Side-chain requirements of a minibinder against a bacterial DNA-binding protein

The target was a bacterial DNA-binding protein, with the sequence: MENFLDTSSKNFLYNIIEKILRKMFEQVINEASQGLNERAEYLDIKQLSSMYSMSVPEVEQNFVKDKRMQMIEKRKPGTSKGKRYWPAKEAIKICNDIMNHWD

The starting design was a 90-residue minibinder: MEEKIRRVRERYRELRSLVERELGDSPEVREQLRRLDAQVERVIESGGGIGDMLRLFSENIKLQRLSPGIEVALEVAERIGNLNTAVISS

The predicted pose of the binder on its target:
């Protein structure tokens, strides 16, 4: 007769621990990240690249194409080809969320 | 800055020591410790850039998955939290 301990119960508990760690870390990293970039109202692609230690193509693929980032993207009025900016507070929260769930 | 580096190294040493005692010596654990060693140095060299802190957390969470049981997993989680605090604090 096999023991009633099973792998599914252990995996479930590990997943709970992981969720707690991610949530706690998310709160702290978002707060710390806002303090580091408190003076900037907007970020451009180069600032995001530097802040997250990613190449510009990586920032495009991993952050800019995310729907949440597209919804807050700004350009100069009257041009579809102007330099892009993202409001710093919102962008940092979105990018941190994306990376915090990165495996 | 010197005090922050000292505390980060101390908290990482505590995590690393726990891992060596409780997770054992396997290729998976050795590789994960190698990745963690490298990422901790990057965090120290960068002074805690946001991207490097996020990468350190990602590597730490992989380590928690290698725990042999729930009690060890909770101990590892506590040490990960202590390291995160040291990295983020000024």
């Amino acid at each position: 007769m096999e023991n009633f301990l099973d792998t599914s119960s252990k995996n479930f508990l590990y997943n709970i621990i992981e969720k707690i760690l991610r949530k706690m870390f998310e709160q702290v990293i978002n707060e710390a990240s806002q303090g580091l970039n408190e003076r900037a109202e907007y970020l451009d692609i180069k600032q995001l690249s530097s802040m997250y230690s990613m190449s510009v193509p990586e920032v495009e693929q991993n952050f800019v194409k995310d729907k949440r980032m597209q919804m807050i993207e700004k350009r100069k009025p009257g041009t579809s080809k102007g330099k892009r900016y993202w409001p710093a507070k919102e962008a940092i929260k979105i990018c941190n969320d994306i990376m915090n769930h990165w495996d | 800055m010197e005090e922050k580096i000292r505390r980060v190294r101390e908290r990482y040493r505590e995590l690393r020591s726990l891992v060596e005692r409780e997770l054992g010596d396997s290729p998976e654990v050795r590789e994960q410790l190698r990745r963690l060693d490298a990422q901790v140095e990057r965090v120290i060299e960068s002074g805690g850039g946001i991207g490097d802190m996020l990468r350190l957390f990602s590597e730490n969470i992989k380590l928690q998955r290698l725990s042999p049981g729930i009690e060890v997993a909770l101990e590892v989680a506590e040490r990960i939290g202590n390291l995160n605090t040291a990295v983020i604090s000024s």

The site was largely helical. Target residues L13, Y14, I17, L21, F25, V28 and I29 formed a hydrophobic strip, bordered by the charged E18 and R22 and adjoining a patch around M51, Y52, S53, N96 and M99. The binder met this surface with helices 3 and 4 and the loop between them. All structures and binding effects described here were inferred by computation rather than observed. Each candidate carried one mutation and was compared with the reference, the best design up to that point.

1. For I50->F, the predicted outcome against the reference was a loss. At the start of binder helix 3, isoleucine had packed against target S33, L36, M51 and Y52. The phenylalanine candidate could not be placed reliably, possibly because a rigid aromatic ring fitted this space less well than a branched chain.

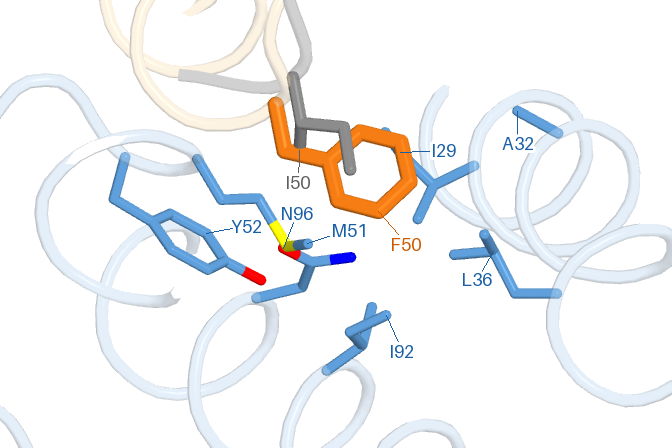
I50->F is shown with the old side chain in gray, the new one in orange, and target residues including L36, M51 and Y52 in blue. In every panel, a dashed line is a polar contact in that particular model; the text counts only contacts that most of the models share.

2. With G49->A, affinity was expected to rise, and the candidate became the reference. The glycine, in the loop before helix 3, had made no stable target contact, whereas alanine grazed target S50, M51 and S53. Binder Q64 meanwhile lost its packing on target I17. The methyl group may have helped through light contact or by restraining the loop.

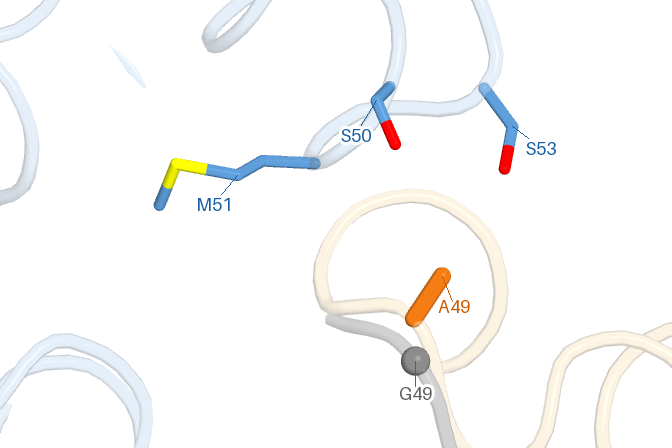
G49->A is shown beside target S50, M51 and S53.

3. The computed verdict on I70->R was strongly detrimental. Isoleucine in helix 4 had rested on target L13, Y14 and I17, and no dependable complex emerged with arginine. A long, charged side chain was probably ill suited to this hydrophobic patch.

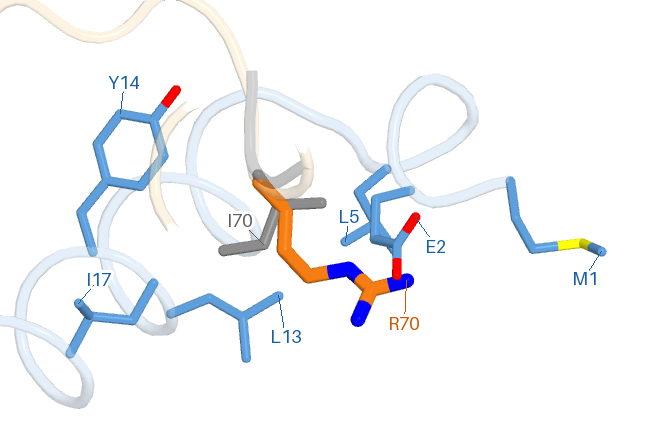
I70->R is overlaid on the reference pose near target L13, Y14 and I17.

4. In the modelled complex, P68->V bound far less favorably than the reference. The proline, between helices 3 and 4, had only brushed target Y14, so direct contact explained little. The valine candidate's position was uncertain; the loop may have needed proline's backbone constraint.

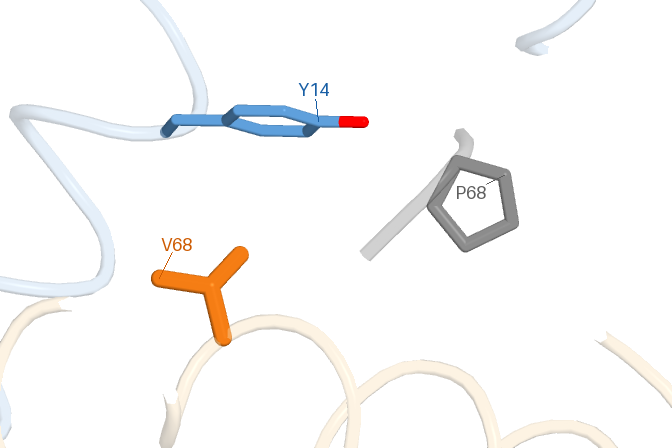
P68->V is overlaid on the reference pose beside target Y14.

5. The predicted affinity of R65->E sank far below that of the reference. Arginine in helix 3 had formed a salt bridge with target E18, despite lying near the positive target R22. Glutamate gave no reliable pose, plausibly because it turned attraction to E18 into repulsion.

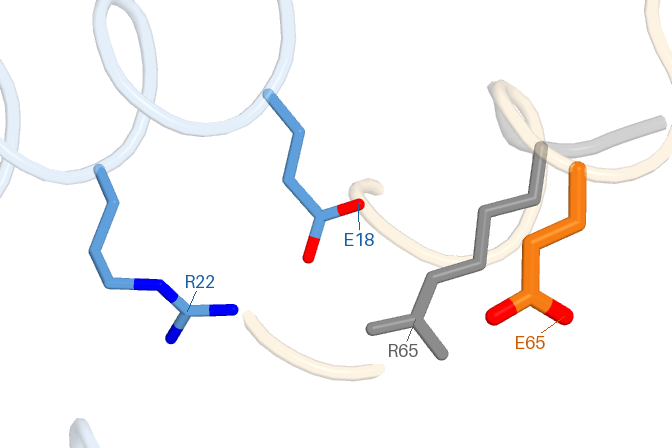
R65->E is superimposed on the reference pose with target E18 and R22.

6. Modelled binding deteriorated sharply after I50->D. Isoleucine had packed on target S33, M51 and Y52 and shared a backbone hydrogen bond with M51. The aspartate candidate had no well-defined placement, consistent with the cost of partly burying a charge.

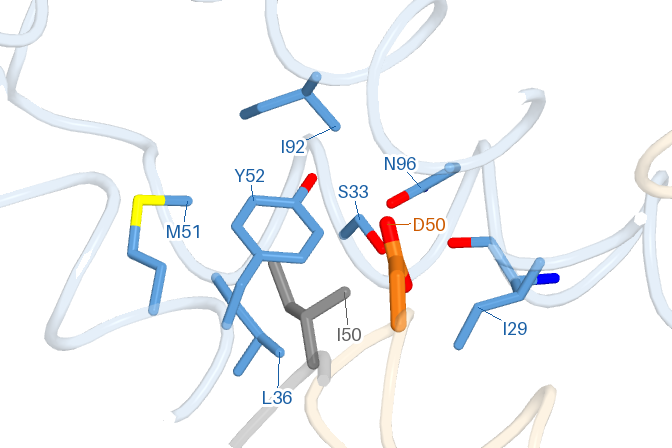
I50->D is superimposed on the reference pose among target S33, L36, M51 and Y52.

7. For I50->W, the computed result was a heavy loss. Isoleucine's contacts with target S33, M51 and Y52 gave way to an uncertain arrangement. As with phenylalanine, hydrophobicity alone appeared insufficient, and the larger indole may have been harder still to accommodate.

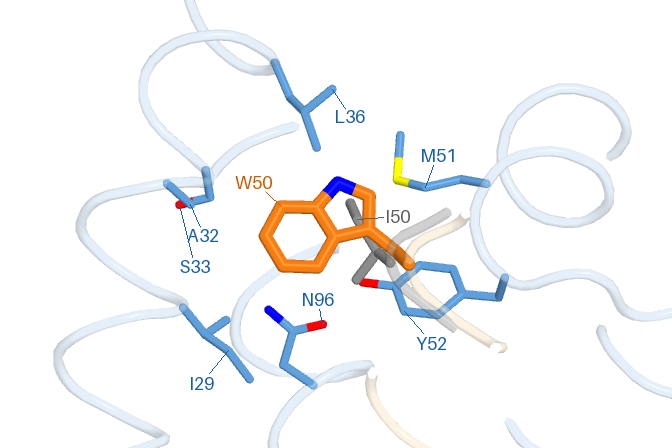
I50->W is shown with target I29, S33, M51 and Y52.

8. With A73->V, affinity was expected to fall steeply. Alanine in helix 4 had sat against target Y14, and the valine candidate could not be positioned with confidence. The fit probably left little room for two extra methyl groups, and valine also favors helices less.

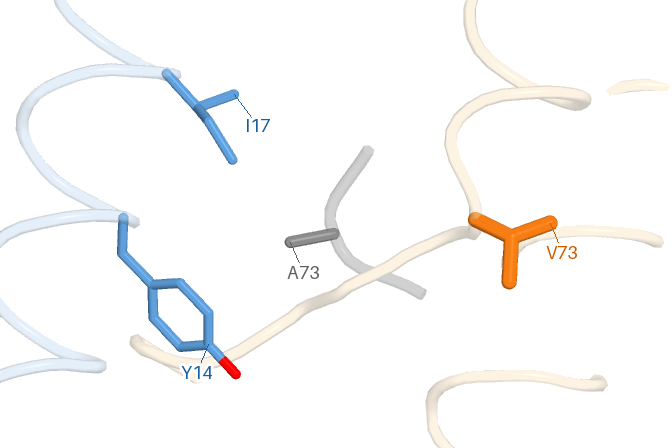
A73->V is laid onto the reference pose beside target Y14 and I17.

9. S67->R was judged highly detrimental to predicted binding. The loop serine had hydrogen-bonded to target Y14 through its backbone, and arginine yielded no trustworthy complex. Because that bond did not use the binder side chain, the damage may have come indirectly, through crowding or altered loop shape.

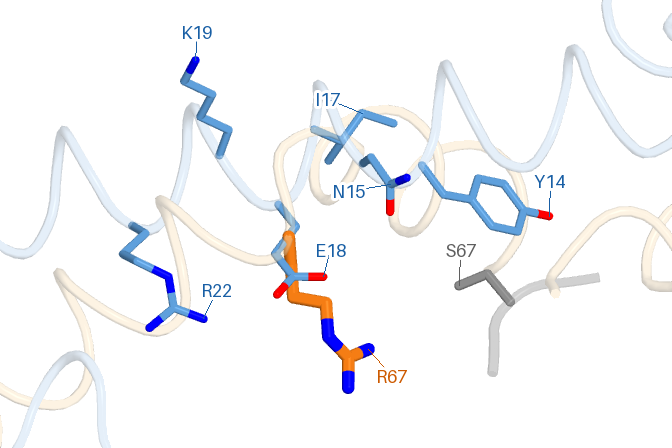
S67->R is laid onto the reference pose near target Y14, N15 and E18.

10. In the models, S67->L bound much less favorably than the reference. Its placement was too uncertain to show whether the backbone bond to target Y14 survived. Charged and nonpolar replacements had both fared badly, suggesting that serine's small size or its influence on the turn mattered.

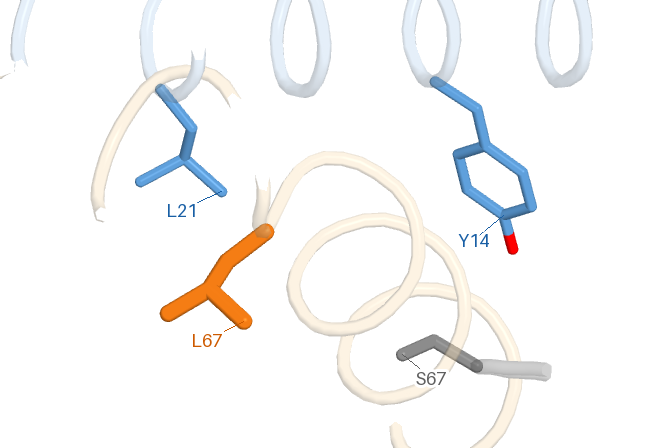
S67->L is overlaid on the reference pose with target Y14 and L21.

11. The computed affinity of I70->V dropped far below that of the reference. Isoleucine had spanned target L13, Y14 and I17, whereas valine, only one carbon smaller, produced no convincing pose. Together with the arginine result, this implied a need for both nonpolar character and sufficient reach.

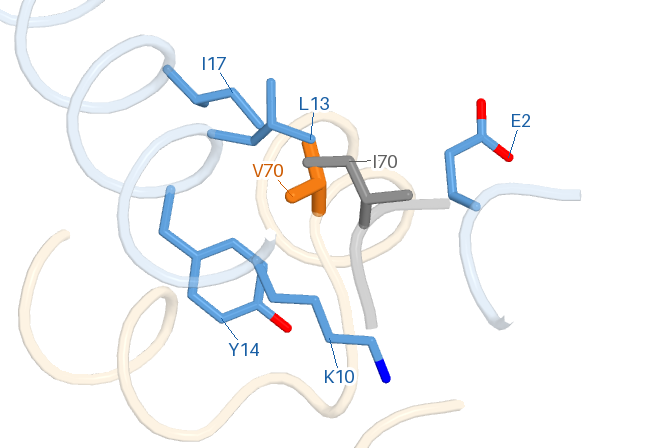
I70->V is overlaid on the reference pose against target L13, Y14 and I17.

12. Predicted binding improved after I88->V, which was carried forward. Near the end of helix 4, isoleucine had contacted target F25, V28 and I29, while valine retained only V28. The reduced packing did not explain the gain, although a smaller residue may have let the helix settle more comfortably.

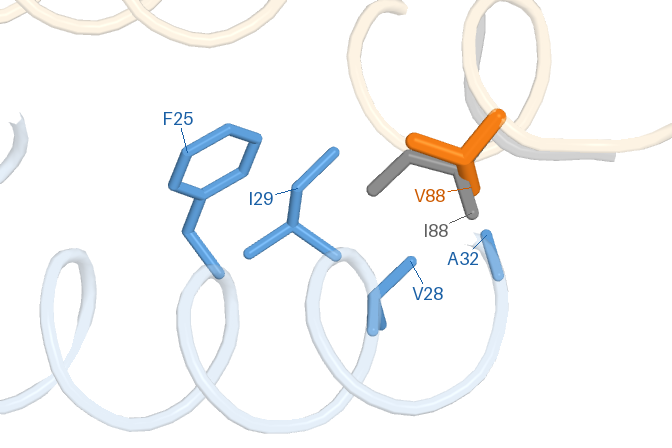
I88->V is shown with target F25, V28, I29 and A32.

13. For R55->D, the modelled outcome was a large loss. Arginine in helix 3 had hydrogen-bonded to the backbone of target Y52 and S53 and leaned on target M99. The candidate lacked a reliable pose, probably because aspartate is short and cannot donate hydrogen bonds to backbone carbonyls.

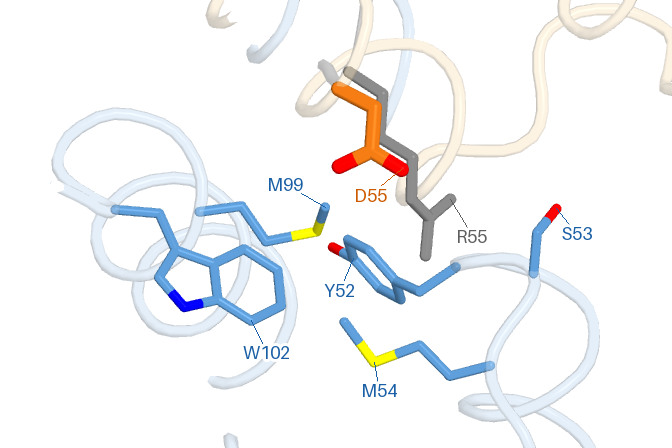
R55->D is superimposed on the reference pose near target Y52, S53 and M99.

14. With Q64->I, affinity was expected to increase, making this the new reference. Glutamine in helix 3 had scarcely reached target I17 and L21, whereas isoleucine packed on target Y14, I17 and E18. Binder R65 also gained packing on target Y14 and E18 and a hydrogen bond to N15, and no longer lay close to target R22. The nonpolar side chain apparently covered the strip better while helping to position its neighbor.

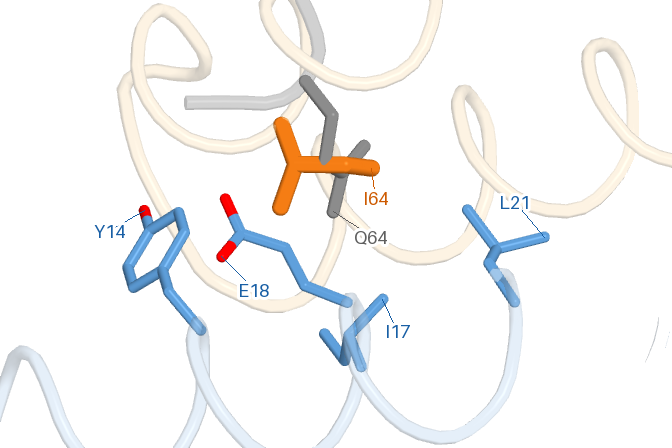
Q64->I is shown among target Y14, I17, E18 and L21.

15. The computed verdict on I50->Q was detrimental. Isoleucine had packed on target S33 and Y52. Glutamine kept the backbone bond to target M51, packed on I29, M51 and Y52, and hydrogen-bonded to S33 and the I29 backbone. These added contacts may not have repaid the cost of removing a polar amide from water.

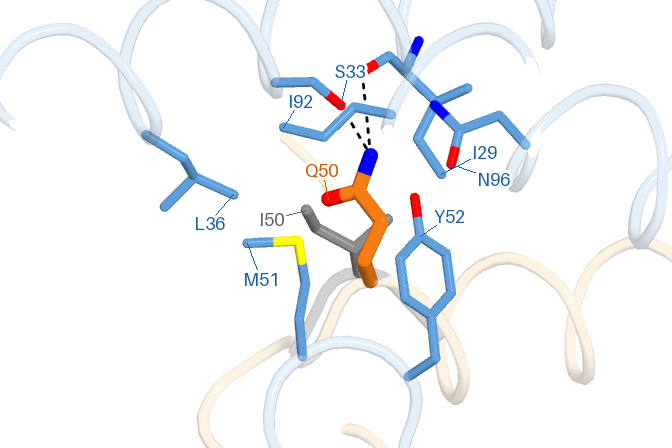
I50->Q is shown among target I29, S33, M51 and Y52.

16. In the modelled complex, L54->I bound more favorably than the reference and replaced it. At this helix 3 position, both isomers contacted target F25, I29, N96 and M99, but isoleucine exchanged target Y52 for N100. With size and hydrophobicity essentially unchanged, the advantage probably came from where the side chain branched.

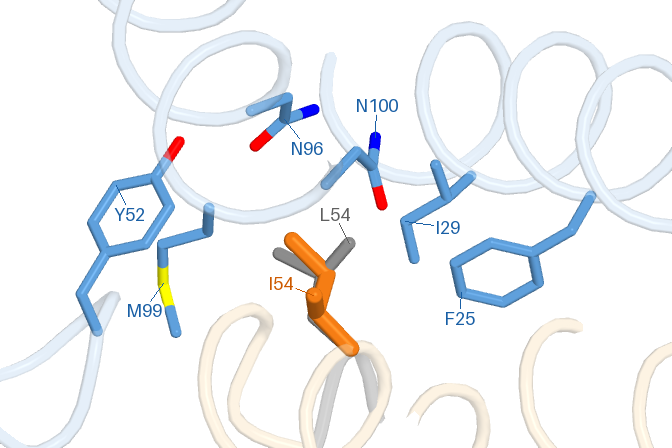
L54->I is shown with target F25, I29, Y52, N96, M99 and N100.

17. The predicted affinity of G48->F rose above that of the reference, and the mutation was kept. The loop glycine had lightly touched target L36, whereas phenylalanine made no persistent target contact, and binder I50 lost packing on target M51. The contacts therefore left the gain unexplained; an effect on the binder's own loop was one possibility.

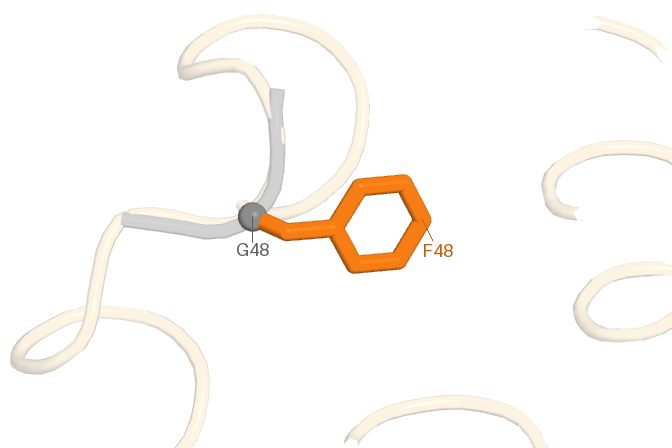
G48->F is shown with no target residue close enough to be drawn.

18. Modelled binding deteriorated after R55->L. Leucine preserved the packing on target M99 but gave up arginine's hydrogen bonds to the backbone of target Y52 and S53. The loss was milder than with aspartate, suggesting that both the aliphatic stem and the polar tip of arginine contributed.

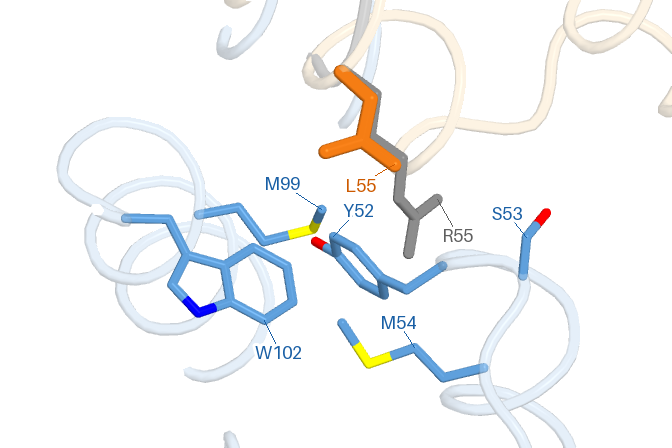
R55->L is shown beside target Y52, S53 and M99.

19. For I50->D, now made on the updated reference, the predicted outcome was again a large loss. Isoleucine had packed on target S33 and Y52 and kept its backbone bond to M51, while aspartate left the complex poorly defined. The intervening mutations had apparently made this position no more tolerant of a negative charge.

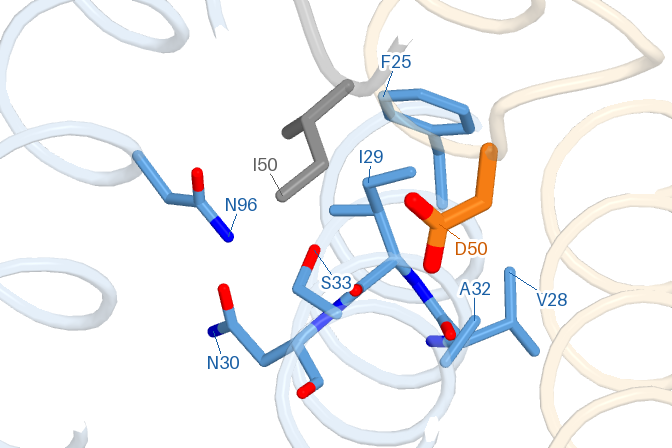
I50->D is laid onto the reference pose near target I29, A32, S33 and N96.

The best design combined G48->F, G49->A, L54->I, Q64->I and I88->V. It had a confidently modelled interface and ranked far above the start in predicted binding. Its sequence was: MEEKIRRVRERYRELRSLVERELGDSPEVREQLRRLDAQVERVIESGFAIGDMIRLFSENIKLIRLSPGIEVALEVAERIGNLNTAVVSS

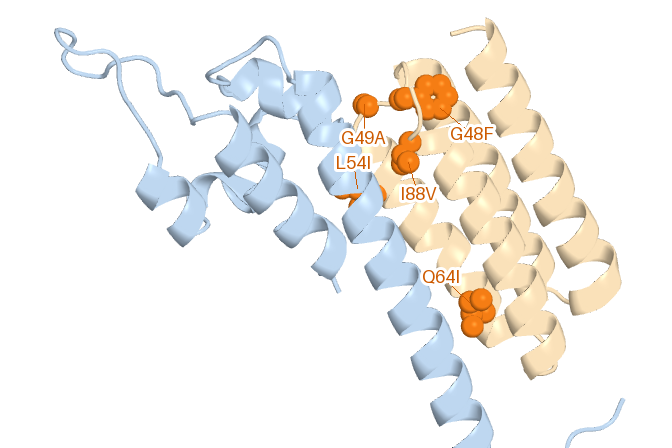
The whole final complex is shown with the target in pale blue, the binder in pale orange, and the side chains that differ from the start as orange spheres.

Overall, the predictions favored closely fitted nonpolar side chains along the target's hydrophobic strip. Binder I64, I70 and the small A73 surrounded target Y14, while I50, I54 and V88 covered the opposite end, around target F25, V28, I29 and Y52. Binder F57, I61, L74 and A77 packed between these groups but were not varied. Size had to be matched locally, since trimming isoleucine to valine helped at position 88 and was very costly at 70. Phenylalanine at 48 and alanine at 49 were preferred to glycine despite little direct contact.

Beside the strip, the predictions favored two binder arginines: R55 for the backbone of target Y52 and S53, and R65 for target E18. They also favored keeping S67 and P68 in the binder loop that hydrogen-bonded to target Y14. They argued against acidic residues at binder positions 50, 55 and 65, aromatic residues or glutamine at 50, leucine at 55, arginine at 70, and added bulk at 67 or 73.